Scientist: Which surface does this minibinder cover on its target, a DUF3127 domain-containing protein?

The target is: MSEVIGKVILVGNTEEVGQNGFTKRVIVVETAEQYPQKLAIDFVKDKTSLLDKFKVGDNVSVGINLRGSEYNGRYFVNLQGWRISNNSETTAPSIQQVKEVSSVPSGDDSGLPF

The starting binder is: MSRREAERLIEELMRRGLERVEKKGESGEAVYQEFFFLLNVIASDLPEEADELIQKYARRFGRELQEVEKRLQ

Predicted complex (target, then binder):
Amino acid sequence: MSEVIGKVILVGNTEEVGQNGFTKRVIVVETAEQYPQKLAIDFVKDKTSLLDKFKVGDNVSVGINLRGSEYNGRYFVNLQGWRISNNSETTAPSIQQVKEVSSVPSGDDSGLPF
Amino acid sequence: MSRREAERLIEELMRRGLERVEKKGESGEAVYQEFFFLLNVIASDLPEEADELIQKYARRFGRELQEVEKRLQ
């Protein structure tokens, strides 16, 4: 299990996916790394409502699943969100800024523990 | 959602995906990407079974879709 920590820069609208009535909603989080990453995270179905409480500018911690596969030599990955919470305890310096930096051992560039 | 219900939905998505490539000429890569996303959506309702379901059906659909594309060449 991995986490994305950073600042919300976009909260999308709920959209239908496919023809079966499934819904998704995108949130984009910008990490606080030396070279920030703008990561799109999909929340699906009943999880779309978790985003109702969040807005651009909020500092968040997002629980994600990394889902990847391959077809005909082309590789795909999705970041699928299952939990989101405020991470607004940031002060300079703060434990939460350290958690937002890629050197935090959980859910970052150190390789996937699962 | 029950595992049985999830598998029925996944199998319907597979059938529709194969038809889109075979009958409507859509790209196998594009159909596979959409299928893989929706498979993950369905599997998210069964978190303890999700990895096994995704592996099972992603592999099966990849194989069947390649067979369809091969026949269309």
């Amino acid at each position: 299990m991995s986490e994305v920590i950073g600042k919300v820069i976009l909260v999308g609208n709920t959209e239908e996916v496919g023809q079966n009535g499934f819904t998704k909603r995108v949130i984009v989080v910008e990490t606080a790394e030396q070279y920030p990453q703008k990561l799109a995270i999909d929340f699906v179905k009943d999880k779309t409502s978790l985003l109702d409480k969040f807005k651009v500018g909020d500092n968040v911690s997002v629980g994600i699943n990394l889902r990847g596969s391959e077809y005909n030599g082309r590789y795909f990955v999705n970041l699928q969100g299952w939990r989101i919470s405020n991470n607004s305890e940031t002060t300079a310096p703060s434990i939460q800024q350290v958690k937002e930096v890629s050197s935090v051992p959980s859910g970052d560039d150190s390789g996937l523990p699962f | 959602m029950s595992r049985r219900e999830a598998e029925r939905l996944i199998e319907e998505l597979m059938r529709r995906g194969l038809e889109r490539v075979e009958k409507k000429g859509e790209s196998g890569e594009a159909v596979y990407q959409e299928f893989f996303f929706l498979l993950n959506v369905i599997a998210s309702d069964l978190p303890e079974e999700a990895d096994e379901l995704i592996q099972k059906y992603a592999r099966r659909f990849g194989r069947e879709l390649q067979e369809v594309e091969k026949r269309l060449q």

Colleague: It covers several strands and adjoining loops. Binder helix 2 lies across target V17, F22 and F76, helix 3 reaches R67 and Y71, and helix 1 meets the N20 loop. Every structure and outcome here is computed, with no measured affinity behind it.

Scientist: What happens with the binder mutations R16Y and G28I?

Colleague: The design ranks worse. R16 in helix 1 originally hydrogen-bonds to target N20, while G28 in helix 2 grazes target Y71. The variant has no reliable pose, so the cause is unclear.

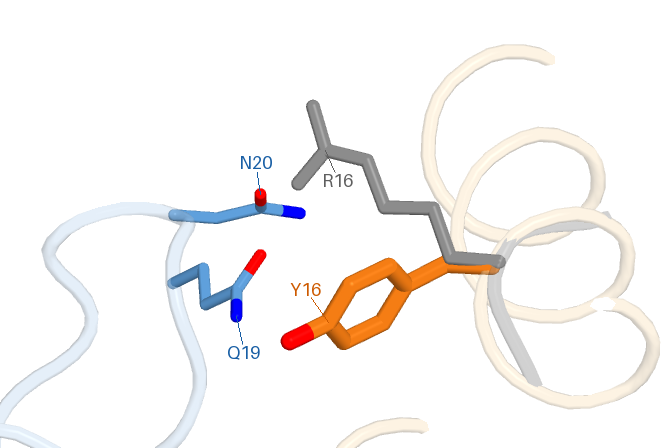
R16Y is overlaid on the earlier pose near target Q19 and N20, with the old side chain gray, the new orange and target residues blue. Each close-up shows one of several predicted models, with close polar atoms joined by dashes; a bond that most other predictions lack is treated as absent in the text.

Scientist: And L65I with E69A, in helix 3?

Colleague: They come out behind in the prediction. Both original residues rest against target Y71, and E69 hydrogen-bonds to it and N72. Alanine cannot make those bonds, a possible cost, though the new pose is uncertain.

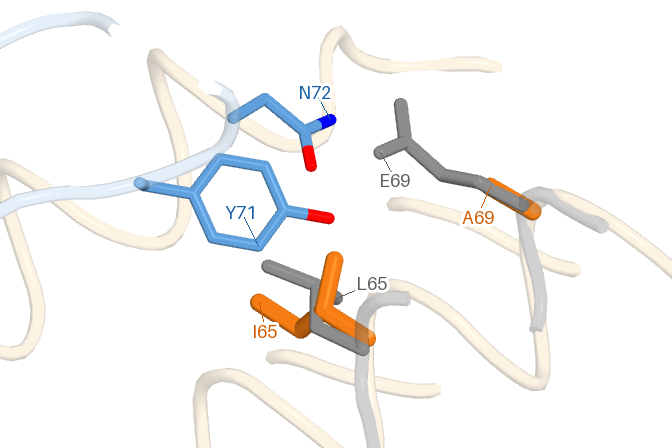
L65I and E69A are overlaid on the earlier pose beside target Y71 and N72.

Scientist: What about R16Y with Q66L?

Colleague: The modelled interaction gets stronger, and this becomes the working design. Y16 trades the bond to target N20 for packing and a hydrogen bond with Q19. L66 keeps the backbone bond to target Y71 and packs against N72 instead of hydrogen-bonding to it. Neither mutation can take sole credit.

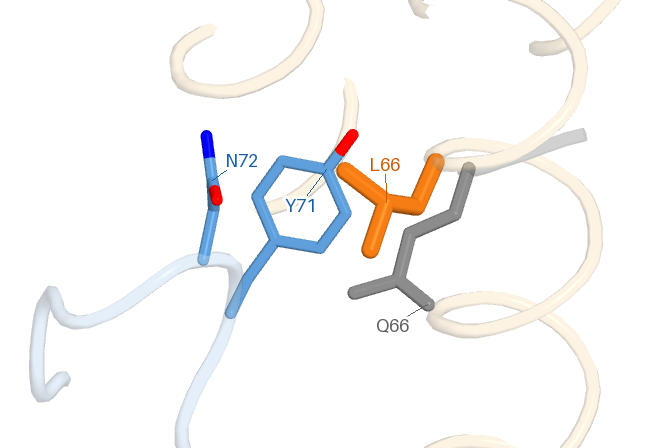
Q66L is shown with target Y71 and N72.

Scientist: Suppose we add N40L and G62I?

Colleague: That ranks far worse. L40 still touches target R67, and I62 packs against target Y71, which glycine only grazes. But the binder shifts, losing hydrogen bonds from Y16 to target Q19 and from Y32 to target S69. The added bulk may displace it.

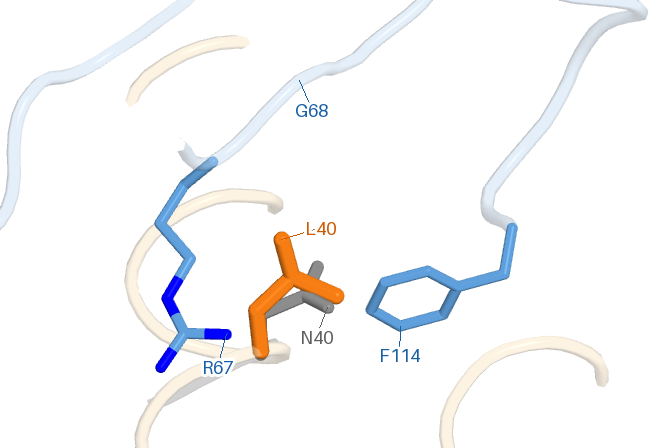
N40L appears near target R67 and G68, with the old binder overlaid on the new pose.

Scientist: How does E29Q fare, in helix 2?

Colleague: It is expected to hurt badly. Glutamine keeps the packing against target R74 and F76 but loses the salt bridge to R74. Since the two side chains are similar in size, charge probably makes the difference.

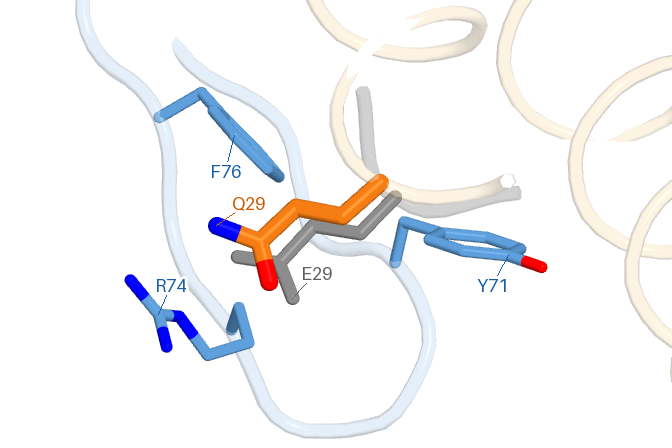
E29Q is shown with target Y71, R74 and F76.

Scientist: And Q33E, one turn along?

Colleague: It comes out ahead in the prediction and joins the working design. Either side chain lies against target F76, so contacts don't explain the gain. A negative charge may suit the neighbourhood of target R74.

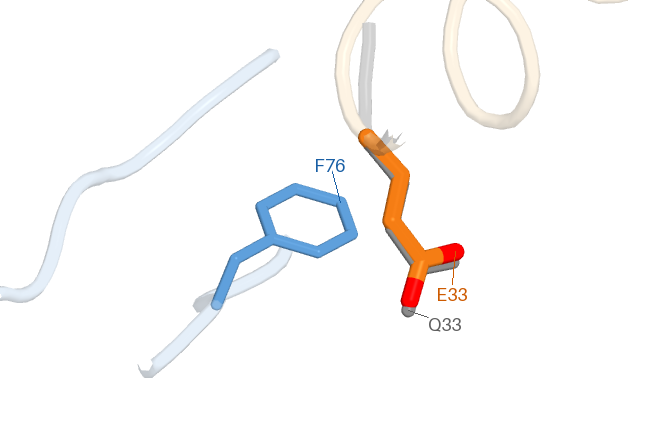
Q33E appears beside target F76.

Scientist: What do G28Y, I42E and L66I do together?

Colleague: The modelled interaction gets much weaker. Y28 only brushes target Y71, while position 42 exchanges packing on target F22 for a salt bridge to K45. I66 loses contact with target N72, and both it and binder E69 lose hydrogen bonds to Y71. The blame cannot be divided.

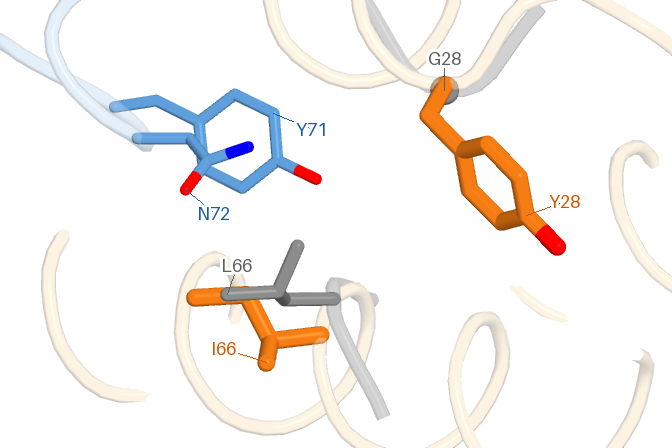
L66I and G28Y appear near target Y71 and N72, with the old binder overlaid on the new pose.

Scientist: What about D51E, in helix 3?

Colleague: It ranks worse. The salt bridge to target R67 survives, while binder N40 gains a hydrogen bond to R67 and loses its backbone bond with target Q80. The longer acid may disturb this polar cluster.

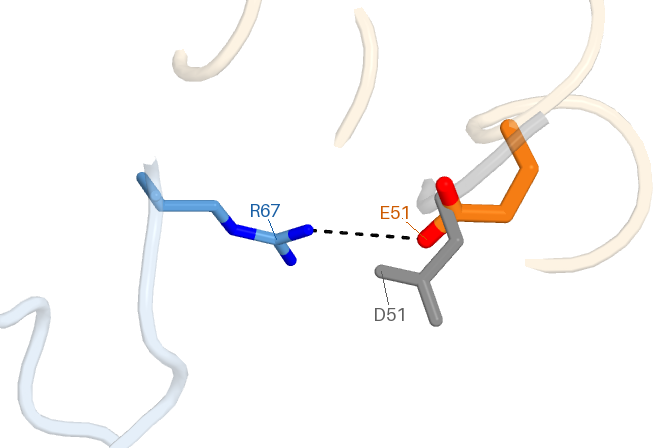
D51E is shown with target R67.

Scientist: And F36Y, S44D and D51E combined?

Colleague: They fall far behind in the prediction. D44, replacing a serine with little contact, takes over the salt bridge to target R67, leaving E51 without a steady partner. Y36 keeps target G68 and S69 but loses R67, and binder Y32 loses S69. Rearrangement around the arginine may outweigh new packing by binder F37.

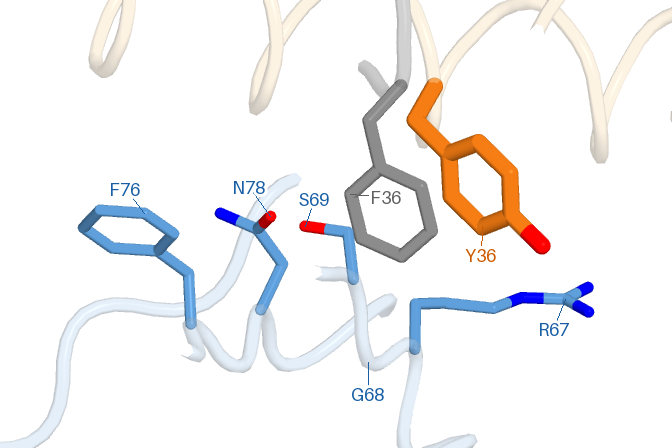
F36Y appears among target R67, G68, S69, F76 and N78.

Scientist: How about L9Y, F36L and D51L?

Colleague: They are predicted to be very harmful, with no dependable pose. In the working design, L9 touches target F22, F36 covers target R67 through S69, and D51 pairs with R67. Losing both a ring and a charge could matter, as could enlarging position 9.

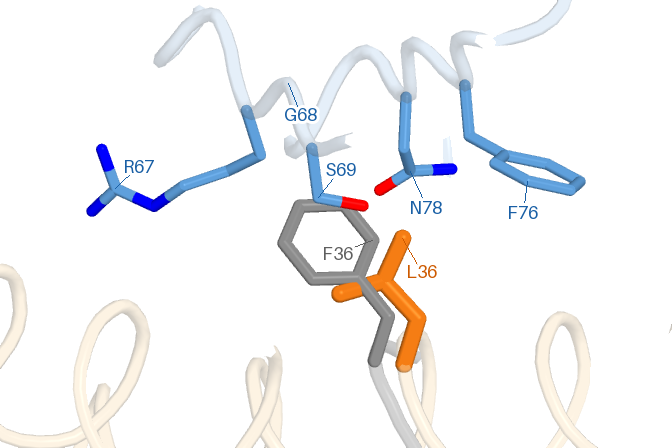
F36L is shown with target R67, G68, S69, F76 and N78.

Scientist: What does F36W do alone?

Colleague: It is predicted to be harmless, ranking about the same, so the working design keeps phenylalanine. The larger ring retains target R67, G68 and S69 and also reaches F76 and N78, without evident benefit.

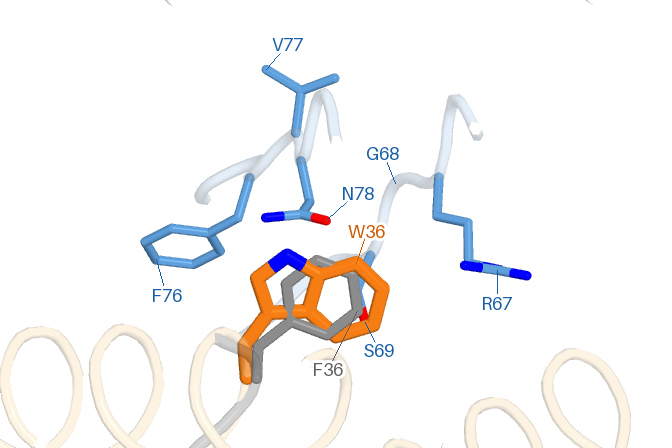
F36W appears with target R67 through S69 and F76 through N78.

Scientist: And F36V?

Colleague: That ranks far worse, and the binder cannot be placed reliably. Short, branched valine probably cannot cover target R67 through S69 as a flat ring does, particularly where G68 offers no side chain to meet it.

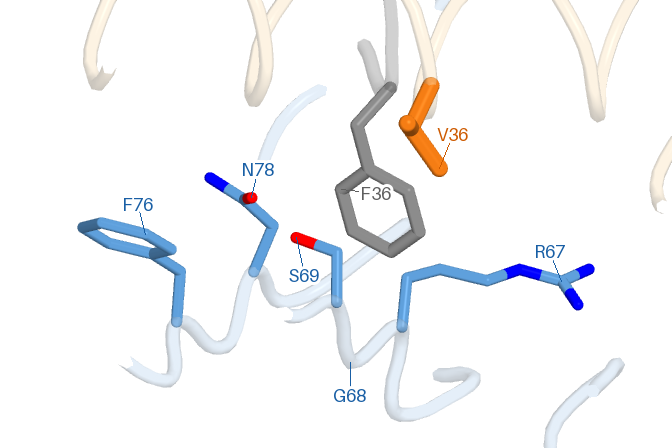
F36V is shown with target R67, G68, S69, F76 and N78.

Scientist: What if F36W comes with I54V and E64L?

Colleague: The modelled interaction gets stronger, and all three enter the working design. W36 adds target F76, V77 and N78 to the old contacts, V54 still touches target R67, and position 64 has no steady contact either way. Binder N40 gains a hydrogen bond to R67, while L66 loses its backbone bond to target Y71. Since F36W alone is neutral, the helix 3 mutations seem to contribute, perhaps together with it.

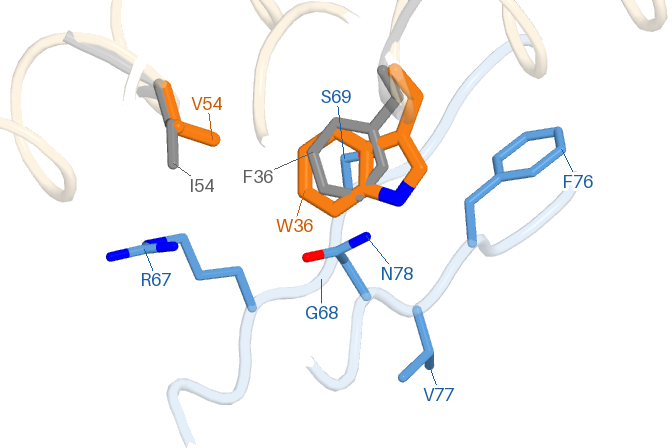
F36W and I54V appear with target R67 through S69 and F76 through N78.

Scientist: How do G62H and L65W fare?

Colleague: They come out far behind in the prediction. G62 skims target Y71 and L65 packs against it, so two large rings might crowd that tyrosine. Without a trustworthy pose, this remains a guess.

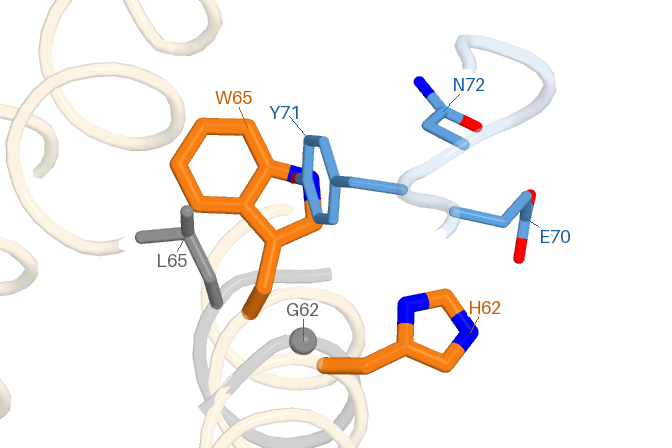
G62H and L65W are overlaid on the earlier pose near target E70, Y71 and N72.

Scientist: And M1E, N40T and L66I?

Colleague: They are expected to hurt considerably. T40 touches target R67 but lacks asparagine's hydrogen bonds to R67 and Q80, a plausible cost. However, position 66 also switches from target N72 to Y71, and position 1 loses its faint contact with target K45.

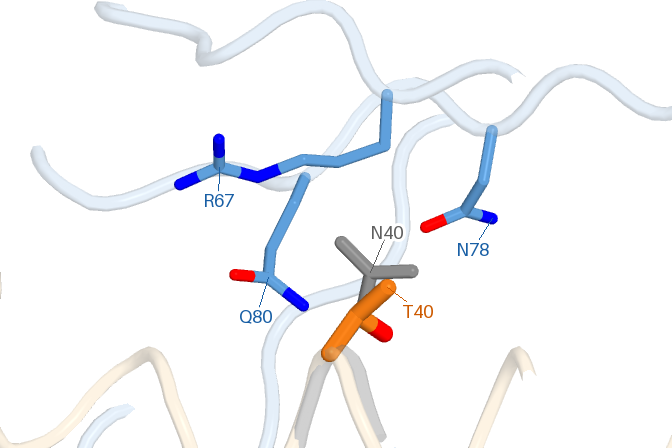
N40T is shown with target R67, N78 and Q80.

Scientist: What about L38F with D51E?

Colleague: The design ranks far worse and has no reliable pose. L38 normally fits against target V17 and G18, where a ring may be too bulky. D51E, which lengthens a partner of target R67, is already unfavorable alone in an earlier design.

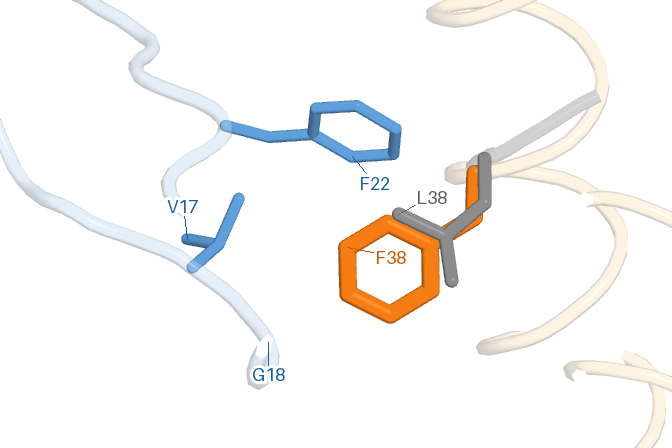
L38F appears beside target V17, G18 and F22.

Scientist: And Y16K with L38W?

Colleague: The modelled interaction gets much weaker. K16 loses tyrosine's bond to target Q19 and finds no steady replacement. W38 keeps target V17 but trades G18 for K24, and binder N40 loses its backbone bond with target Q80. Either mutation could be responsible.

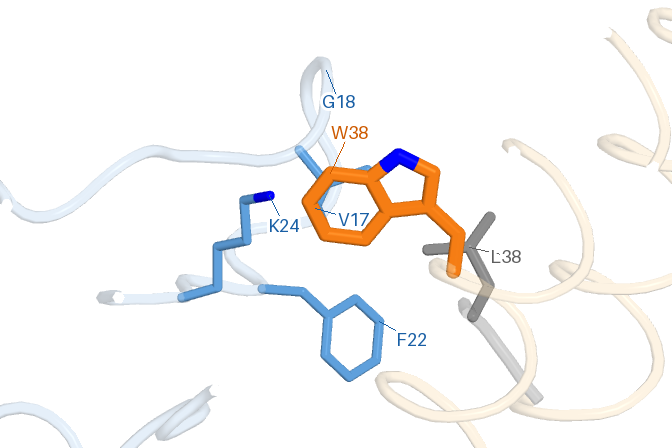
L38W is shown with target V17, G18, F22 and K24.

Scientist: Which design is best overall?

Colleague: The one carrying R16Y, Q33E, F36W, I54V, E64L and Q66L, which ranks far better than the start in the prediction.

Its sequence is: MSRREAERLIEELMRYGLERVEKKGESGEAVYEEFWFLLNVIASDLPEEADELVQKYARRFGRLLLEVEKRLQ

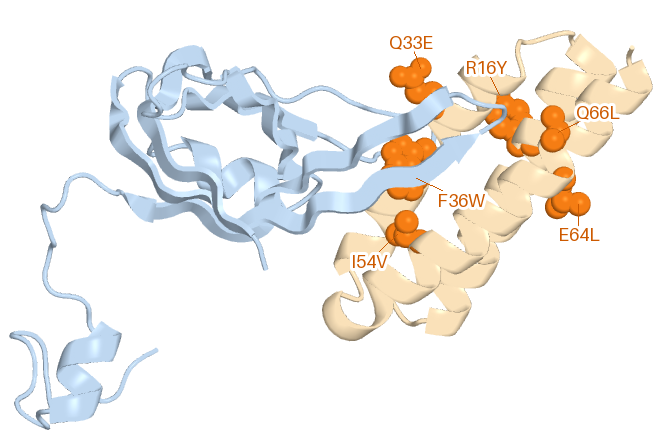
The final complex shows the target in pale blue, the binder in pale orange and the mutated side chains as orange spheres.

Scientist: So what does this target want from a binder?

Colleague: The predictions favor a helix 2 with an aromatic at 36, phenylalanine or tryptophan, over target R67 through S69, and hydrophobic F37, L38, V41 and I42 across the target's V17 and F22 patch. Binder acids E29, D45 and D51 pair with target R74, K45 and R67, and glutamate is preferred to glutamine at 33. Binder Y16, Y32, N40 and E69 supply hydrogen bonds, while L65 and L66 rest against target Y71 and N72.

They disfavor neutralizing E29, lengthening D51 and shrinking position 36 to valine. Extra bulk at 28, 38 or 62, replacing N40, and isoleucine at 66 also look unfavorable, though that evidence comes only from combined mutations.